Q: The target is a glycosyltransferase from the Bacteroidota/Chlorobiota group, or possibly one domain of it: MKYSIIIPTLNEEKLLPNILSQIRQERLLERFDAELIISDGASTDATLSIARNFTRKIVLHTKPGRQNISEGRNAGARCAEGEILIFLGADIVFSDIIKFFEFIENRFRKSPYLAMTSNVKVFPEEEKFSDRFFHSILNTYFYLLNVFGVGMGRGECQIIRRSVFFDFNGYNETLAAGEDFDLFKRVRKKGKILYARNLCVYESPRRYRKIGYLNVCKLWFVNAFFVIFMKKSLAQEWEQIR

The starting minibinder is: MDENWRDYTIEELAEKLRELNPDLEIEYEKDDEGKYSYEVYEYDPDEGPIAIGFGDDLTEEDLKYAFLRIWRYIRDR

A: The structures and binding outcomes here are all computed predictions, with no measurements behind them.

Q: The first trial is p.Phe54Met in the binder. In which direction does predicted binding move?

A: Sharply downward, so the starting design remains the reference, meaning the best design so far. Phe54, on the binder's third strand, rests against the target's Val59, Ala75 and Arg78. With methionine there, the binder cannot be placed reliably on the target. This patch probably needs a broad, rigid ring, which a slender, flexible side chain cannot imitate.

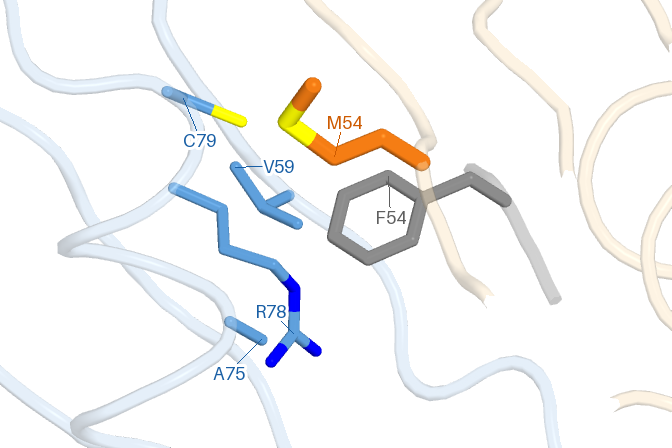
Close-up of p.Phe54Met, with the old side chain in gray, the new one in orange, and target residues Val59, Ala75, Arg78 and Cys79 in blue. Dashes in these pictures mark polar contacts in a single prediction; the text follows the consensus of the predictions, so the two can differ.

Q: True or false: the p.Tyr38Phe variant is predicted to bind less tightly than the reference.

A: False; it is predicted to bind more tightly, and becomes the reference. Tyr38, on the binder's second strand, forms a hydrogen bond with the target's Thr62. Phenylalanine keeps the ring, lacks the hydroxyl and only grazes Thr62. A polar group must give up water to enter an interface, so this hydrogen bond may not repay its cost.

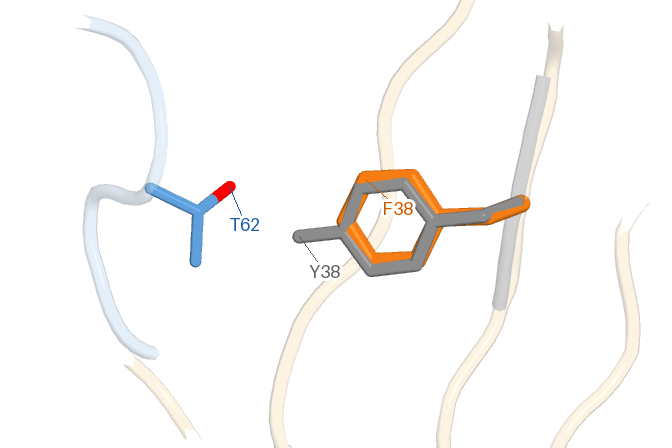
Close-up of p.Tyr38Phe with target residue Thr62.

Q: Which label fits p.Gly53Ala: beneficial, detrimental or neutral?

A: Beneficial in the prediction, so Ala53 joins Phe38 in the reference. Glycine at this third-strand position makes only faint contact with the target's Leu60, while alanine brushes both Leu60 and Thr62. The added methyl may fill a small gap, or it may steady the strand by restricting the backbone's freedom.

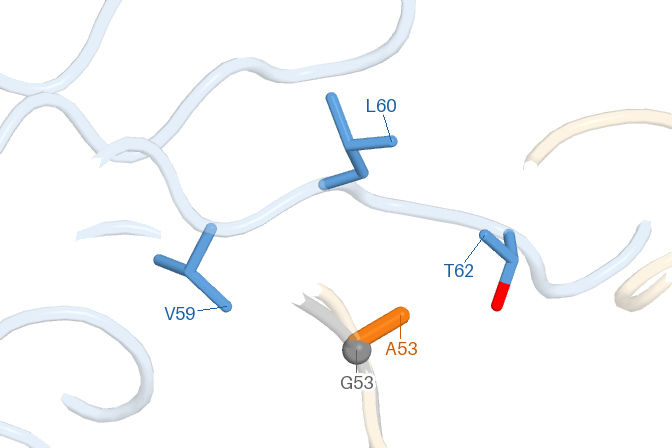
Close-up of p.Gly53Ala with target residues Val59, Leu60 and Thr62.

Q: Compared with the reference, does p.Glu39Val improve binding?

A: No, predicted binding is on a par, and Glu39 stays. This second-strand glutamate forms a salt bridge with the target's Arg78, whereas valine finds no lasting partner. Elsewhere, the binder's Asp56 takes up a salt bridge with Arg78, and its Tyr73 gains a hydrogen bond to target Arg52. Packing is lost between binder Ile52 and target Leu60, and between binder Arg69 and target Ala42. The gains and losses plausibly cancel.

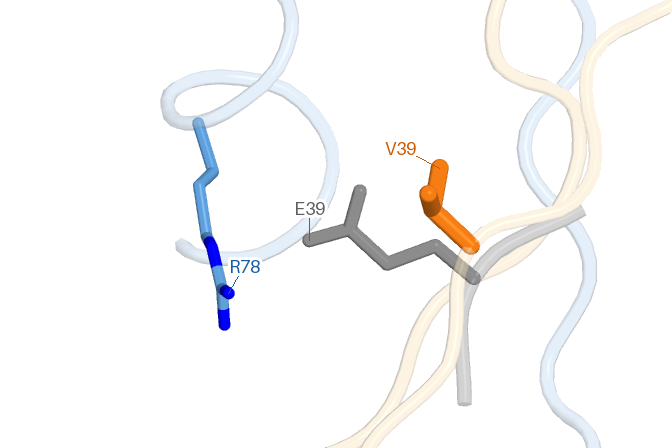
Close-up of p.Glu39Val with target residue Arg78.

Q: Which way, if any, does binding shift with p.Ile50Gln?

A: Downward: modelled binding deteriorates, and the replacement is dropped. Ile50, on the third strand, lies against the target's Arg56 and Lys57, but glutamine keeps only the Lys57 contact. Although these target residues have charged tips, their stems are hydrocarbon, and a nonpolar side chain probably suits those stems better than an amide does.

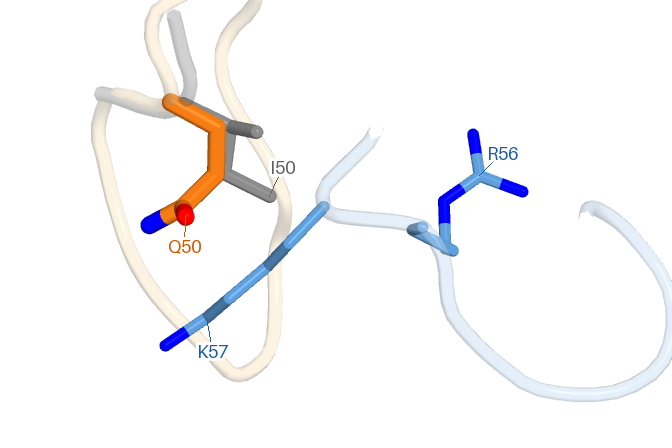
Close-up of p.Ile50Gln with target residues Arg56 and Lys57.

Q: True or false: p.Arg69Ile weakens binding relative to the reference.

A: False; computed binding is roughly equal, and the reference keeps Arg69. From the binder's second helix, arginine reaches the target's Ala42 and Thr62, while the shorter isoleucine meets only Thr62. This suggests that neither the positive charge nor the reach to Ala42 contributes much.

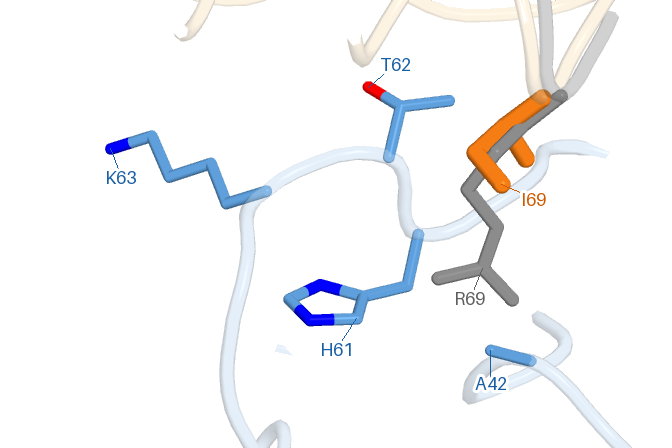
Close-up of p.Arg69Ile with target residues Ala42, His61, Thr62 and Lys63.

Q: Is p.Ala66Val beneficial, detrimental or neutral?

A: Neutral as modelled, so it is not carried forward. Ala66, also on the second helix, just skims the target's Thr62, and valine fits against both Thr62 and Lys63. Binder Tyr73 also gains contact with target Arg52, but binder Ile52 loses its packing against target Leu60. The extra bulk seems to redistribute contact without improving the overall fit.

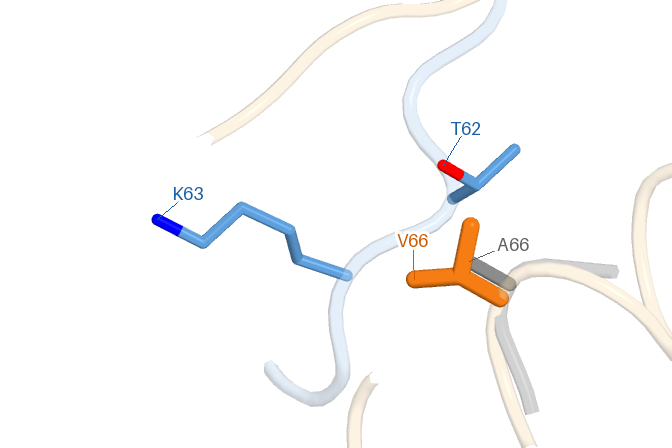
Close-up of p.Ala66Val with target residues Thr62 and Lys63.

Q: Does the p.Ala53Arg version bind better than the reference?

A: No, predicted binding declines steeply, and Ala53 is retained. Alanine sits lightly beside the target's Leu60 and Thr62, while the arginine variant yields no dependable bound arrangement. A likely explanation is that this strand runs too close to the target to accommodate a long, charged side chain at this position.

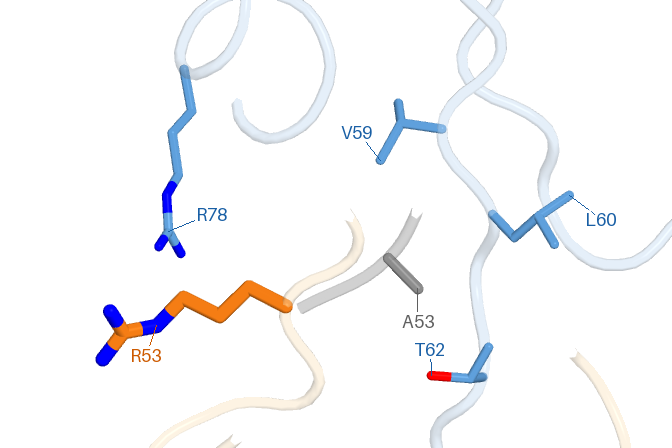
Close-up of p.Ala53Arg, laid onto the earlier design's pose, with target residues Val59, Leu60, Thr62 and Arg78.

Q: For p.Leu58Ala, what is the direction of any change in binding?

A: No directional change is predicted, and the reference stands. Leu58, in a binder loop, leans on the target's Lys63, whereas alanine makes no consistent contact with the target. The loop contact therefore appears dispensable: a residue can touch the target without doing much to hold it.

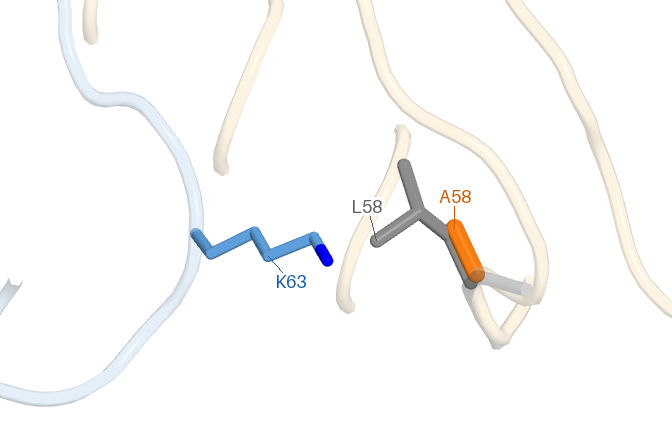
Close-up of p.Leu58Ala with target residue Lys63.

Q: True or false: the p.Arg77Lys variant binds less tightly than the reference.

A: True, it is expected to bind less tightly, so Arg77 stays. At the binder's C-terminal end, both side chains lie against the target's Arg52 and bring a positive charge near its Arg56. The contacts do not explain the difference, though lysine's more concentrated charge might be harder to tolerate beside those arginines.

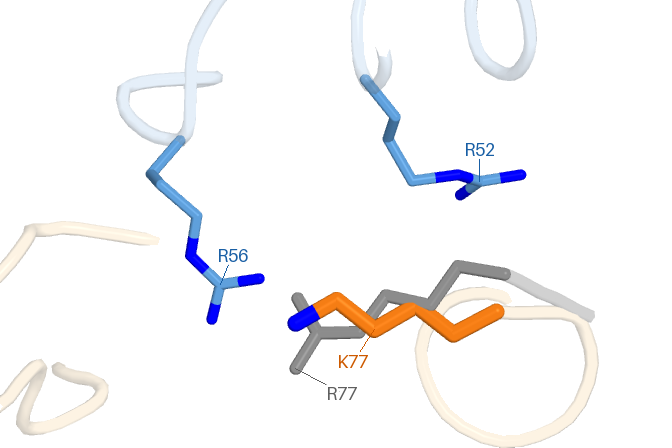
Close-up of p.Arg77Lys with target residues Arg52 and Arg56.

Q: Choose one label for p.Ala53Val: beneficial, detrimental or neutral.

A: Strongly detrimental in the prediction, and the reference is unchanged. Alanine's light contact with the target's Leu60 and Thr62 gives way to a complex that cannot be modelled with confidence. Valine is nonpolar and normally suits strands, so its branched bulk is the likely problem. Taken with glycine and arginine, it suggests room for a methyl group and little more.

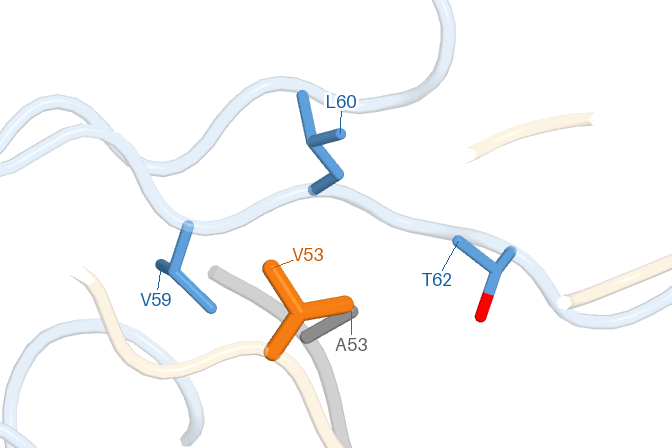
Close-up of p.Ala53Val, laid onto the earlier design's pose, with target residues Val59, Leu60 and Thr62.

Q: Is binding improved over the reference with p.Arg77Leu?

A: No, computed binding is comparable, and the replacement is not kept. Leucine preserves the contact with the target's Arg52 and removes the like charge near its Arg56. Position 77 apparently needs no positive charge. Relief from repulsion may be offset by losing some advantage of arginine's shape, an advantage lysine would also lack.

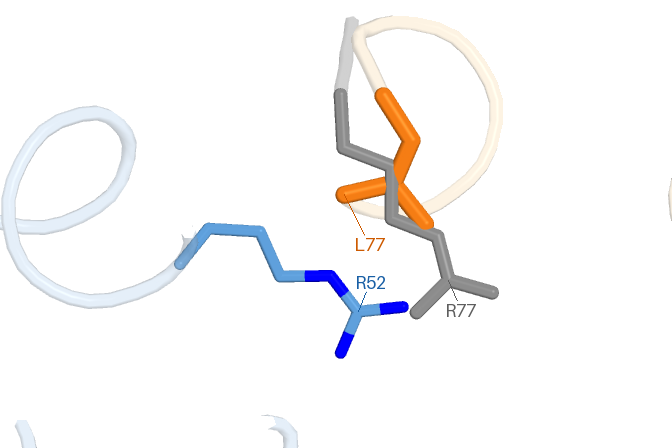
Close-up of p.Arg77Leu with target residue Arg52.

Q: In which direction does p.Asp44Tyr move binding?

A: Upward: predicted binding improves, and this variant becomes the reference. Asp44, on the second strand, touches the target's Arg56 and forms a salt bridge with it. Tyrosine still rests against Arg56 and adds a hydrogen bond to target Arg52. The binder's Asp46 and Glu47 now form salt bridges with Arg56, while Glu47 gives up target Lys57 and binder Arg69 leaves target Ala42. The benefit may come from tyrosine spanning both arginines while neighbouring acids take over the charge pairing.

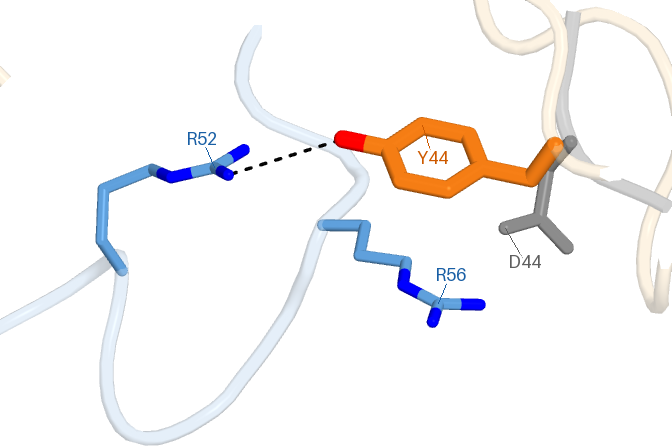
Close-up of p.Asp44Tyr with target residues Arg52 and Arg56.

Q: True or false: p.Tyr73Val gives looser binding than the reference.

A: False; modelled binding is about the same, and Tyr73 remains. At this second-helix position, tyrosine and valine both nestle against the target's Leu48 and Leu60. A smaller nonpolar side chain seems sufficient for these leucines, with no clear need for a ring or hydroxyl.

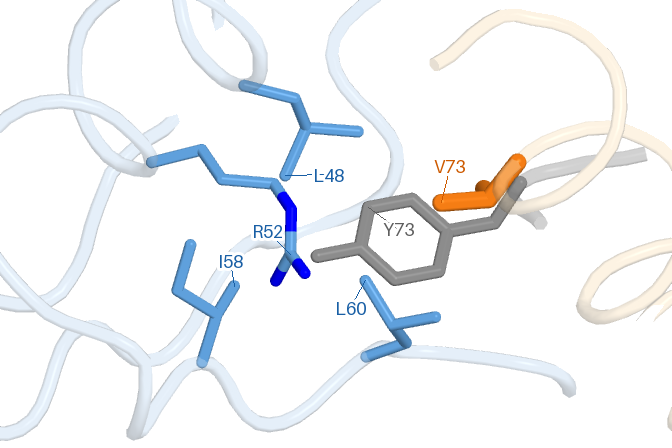
Close-up of p.Tyr73Val with target residues Leu48, Arg52, Ile58 and Leu60.

Q: Does p.Ala51Ile count as beneficial, detrimental or neutral?

A: Neutral by prediction, so the reference keeps Ala51. On the third strand, alanine makes glancing contact with the target's Ile58, Val59 and Cys79, while isoleucine settles against Cys79. There appears to be more room here than at binder position 53, but filling it brings no evident gain.

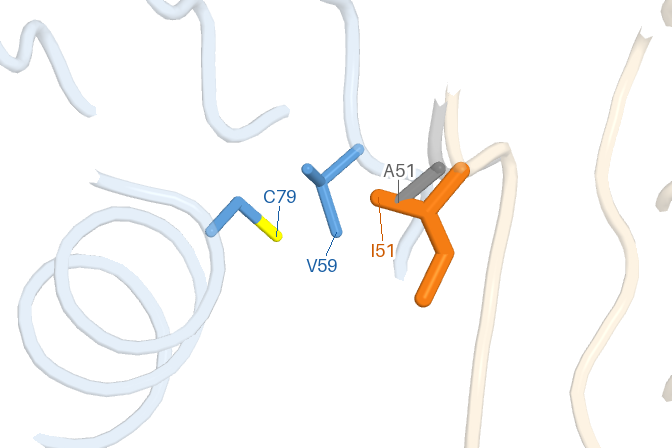
Close-up of p.Ala51Ile with target residues Val59 and Cys79.

Q: Against the reference, does p.Glu39Asp show improved binding?

A: No, predicted binding is level, and Glu39 is retained. The shorter aspartate still forms the salt bridge from the second strand to the target's Arg78. Since valine is also tolerated in an earlier reference, this position seems undemanding.

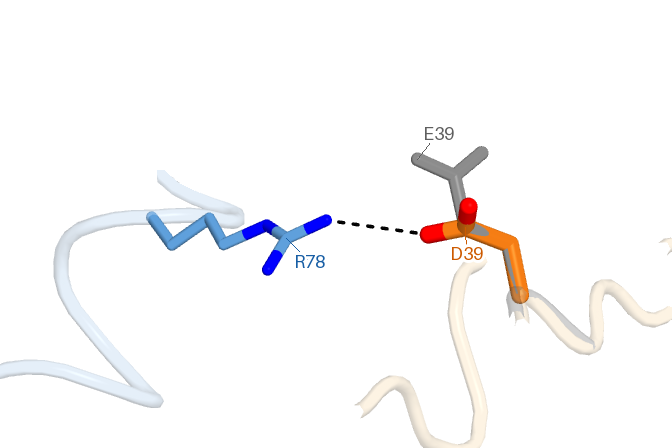
Close-up of p.Glu39Asp with target residue Arg78.

Q: Which design is best overall?

A: The one carrying p.Tyr38Phe+p.Asp44Tyr+p.Gly53Ala, which is predicted to bind far better than the starting design and has a confidently modelled interface. Its sequence is: MDENWRDYTIEELAEKLRELNPDLEIEYEKDDEGKYSFEVYEYYPDEGPIAIAFGDDLTEEDLKYAFLRIWRYIRDR

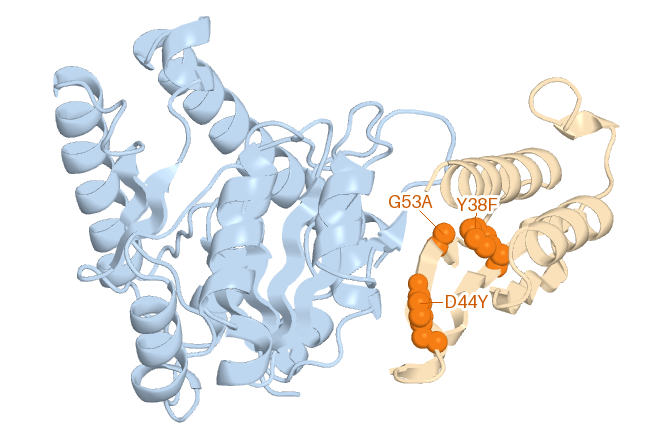
The whole final complex, with the target in pale blue, the binder in pale orange, and the side chains changed by p.Tyr38Phe+p.Asp44Tyr+p.Gly53Ala as orange spheres.

Q: What does this target want from a binder?

A: The predictions favor a closely fitted third strand. That means an aromatic Phe54 against the target's Val59, Ala75, Arg78 and Cys79, a small alanine at 53, and a nonpolar Ile50 along the target's Arg56 and Lys57. Between them, binder Ile52 makes a backbone hydrogen bond with target Leu60, although no trial replaces it.

On the second strand, they favor phenylalanine over tyrosine at 38, and tyrosine over aspartate at 44, where it engages the target's Arg52 and Arg56. The binder's acidic Asp46 and Glu47 complement that same Arg56. Binder positions 39, 51, 58, 66, 69 and 73 tolerate the replacements tried, without predicted benefit.

The choices to avoid, as modelled, are above all a bulky residue at 53 or methionine at 54, followed by glutamine at 50 and lysine at 77.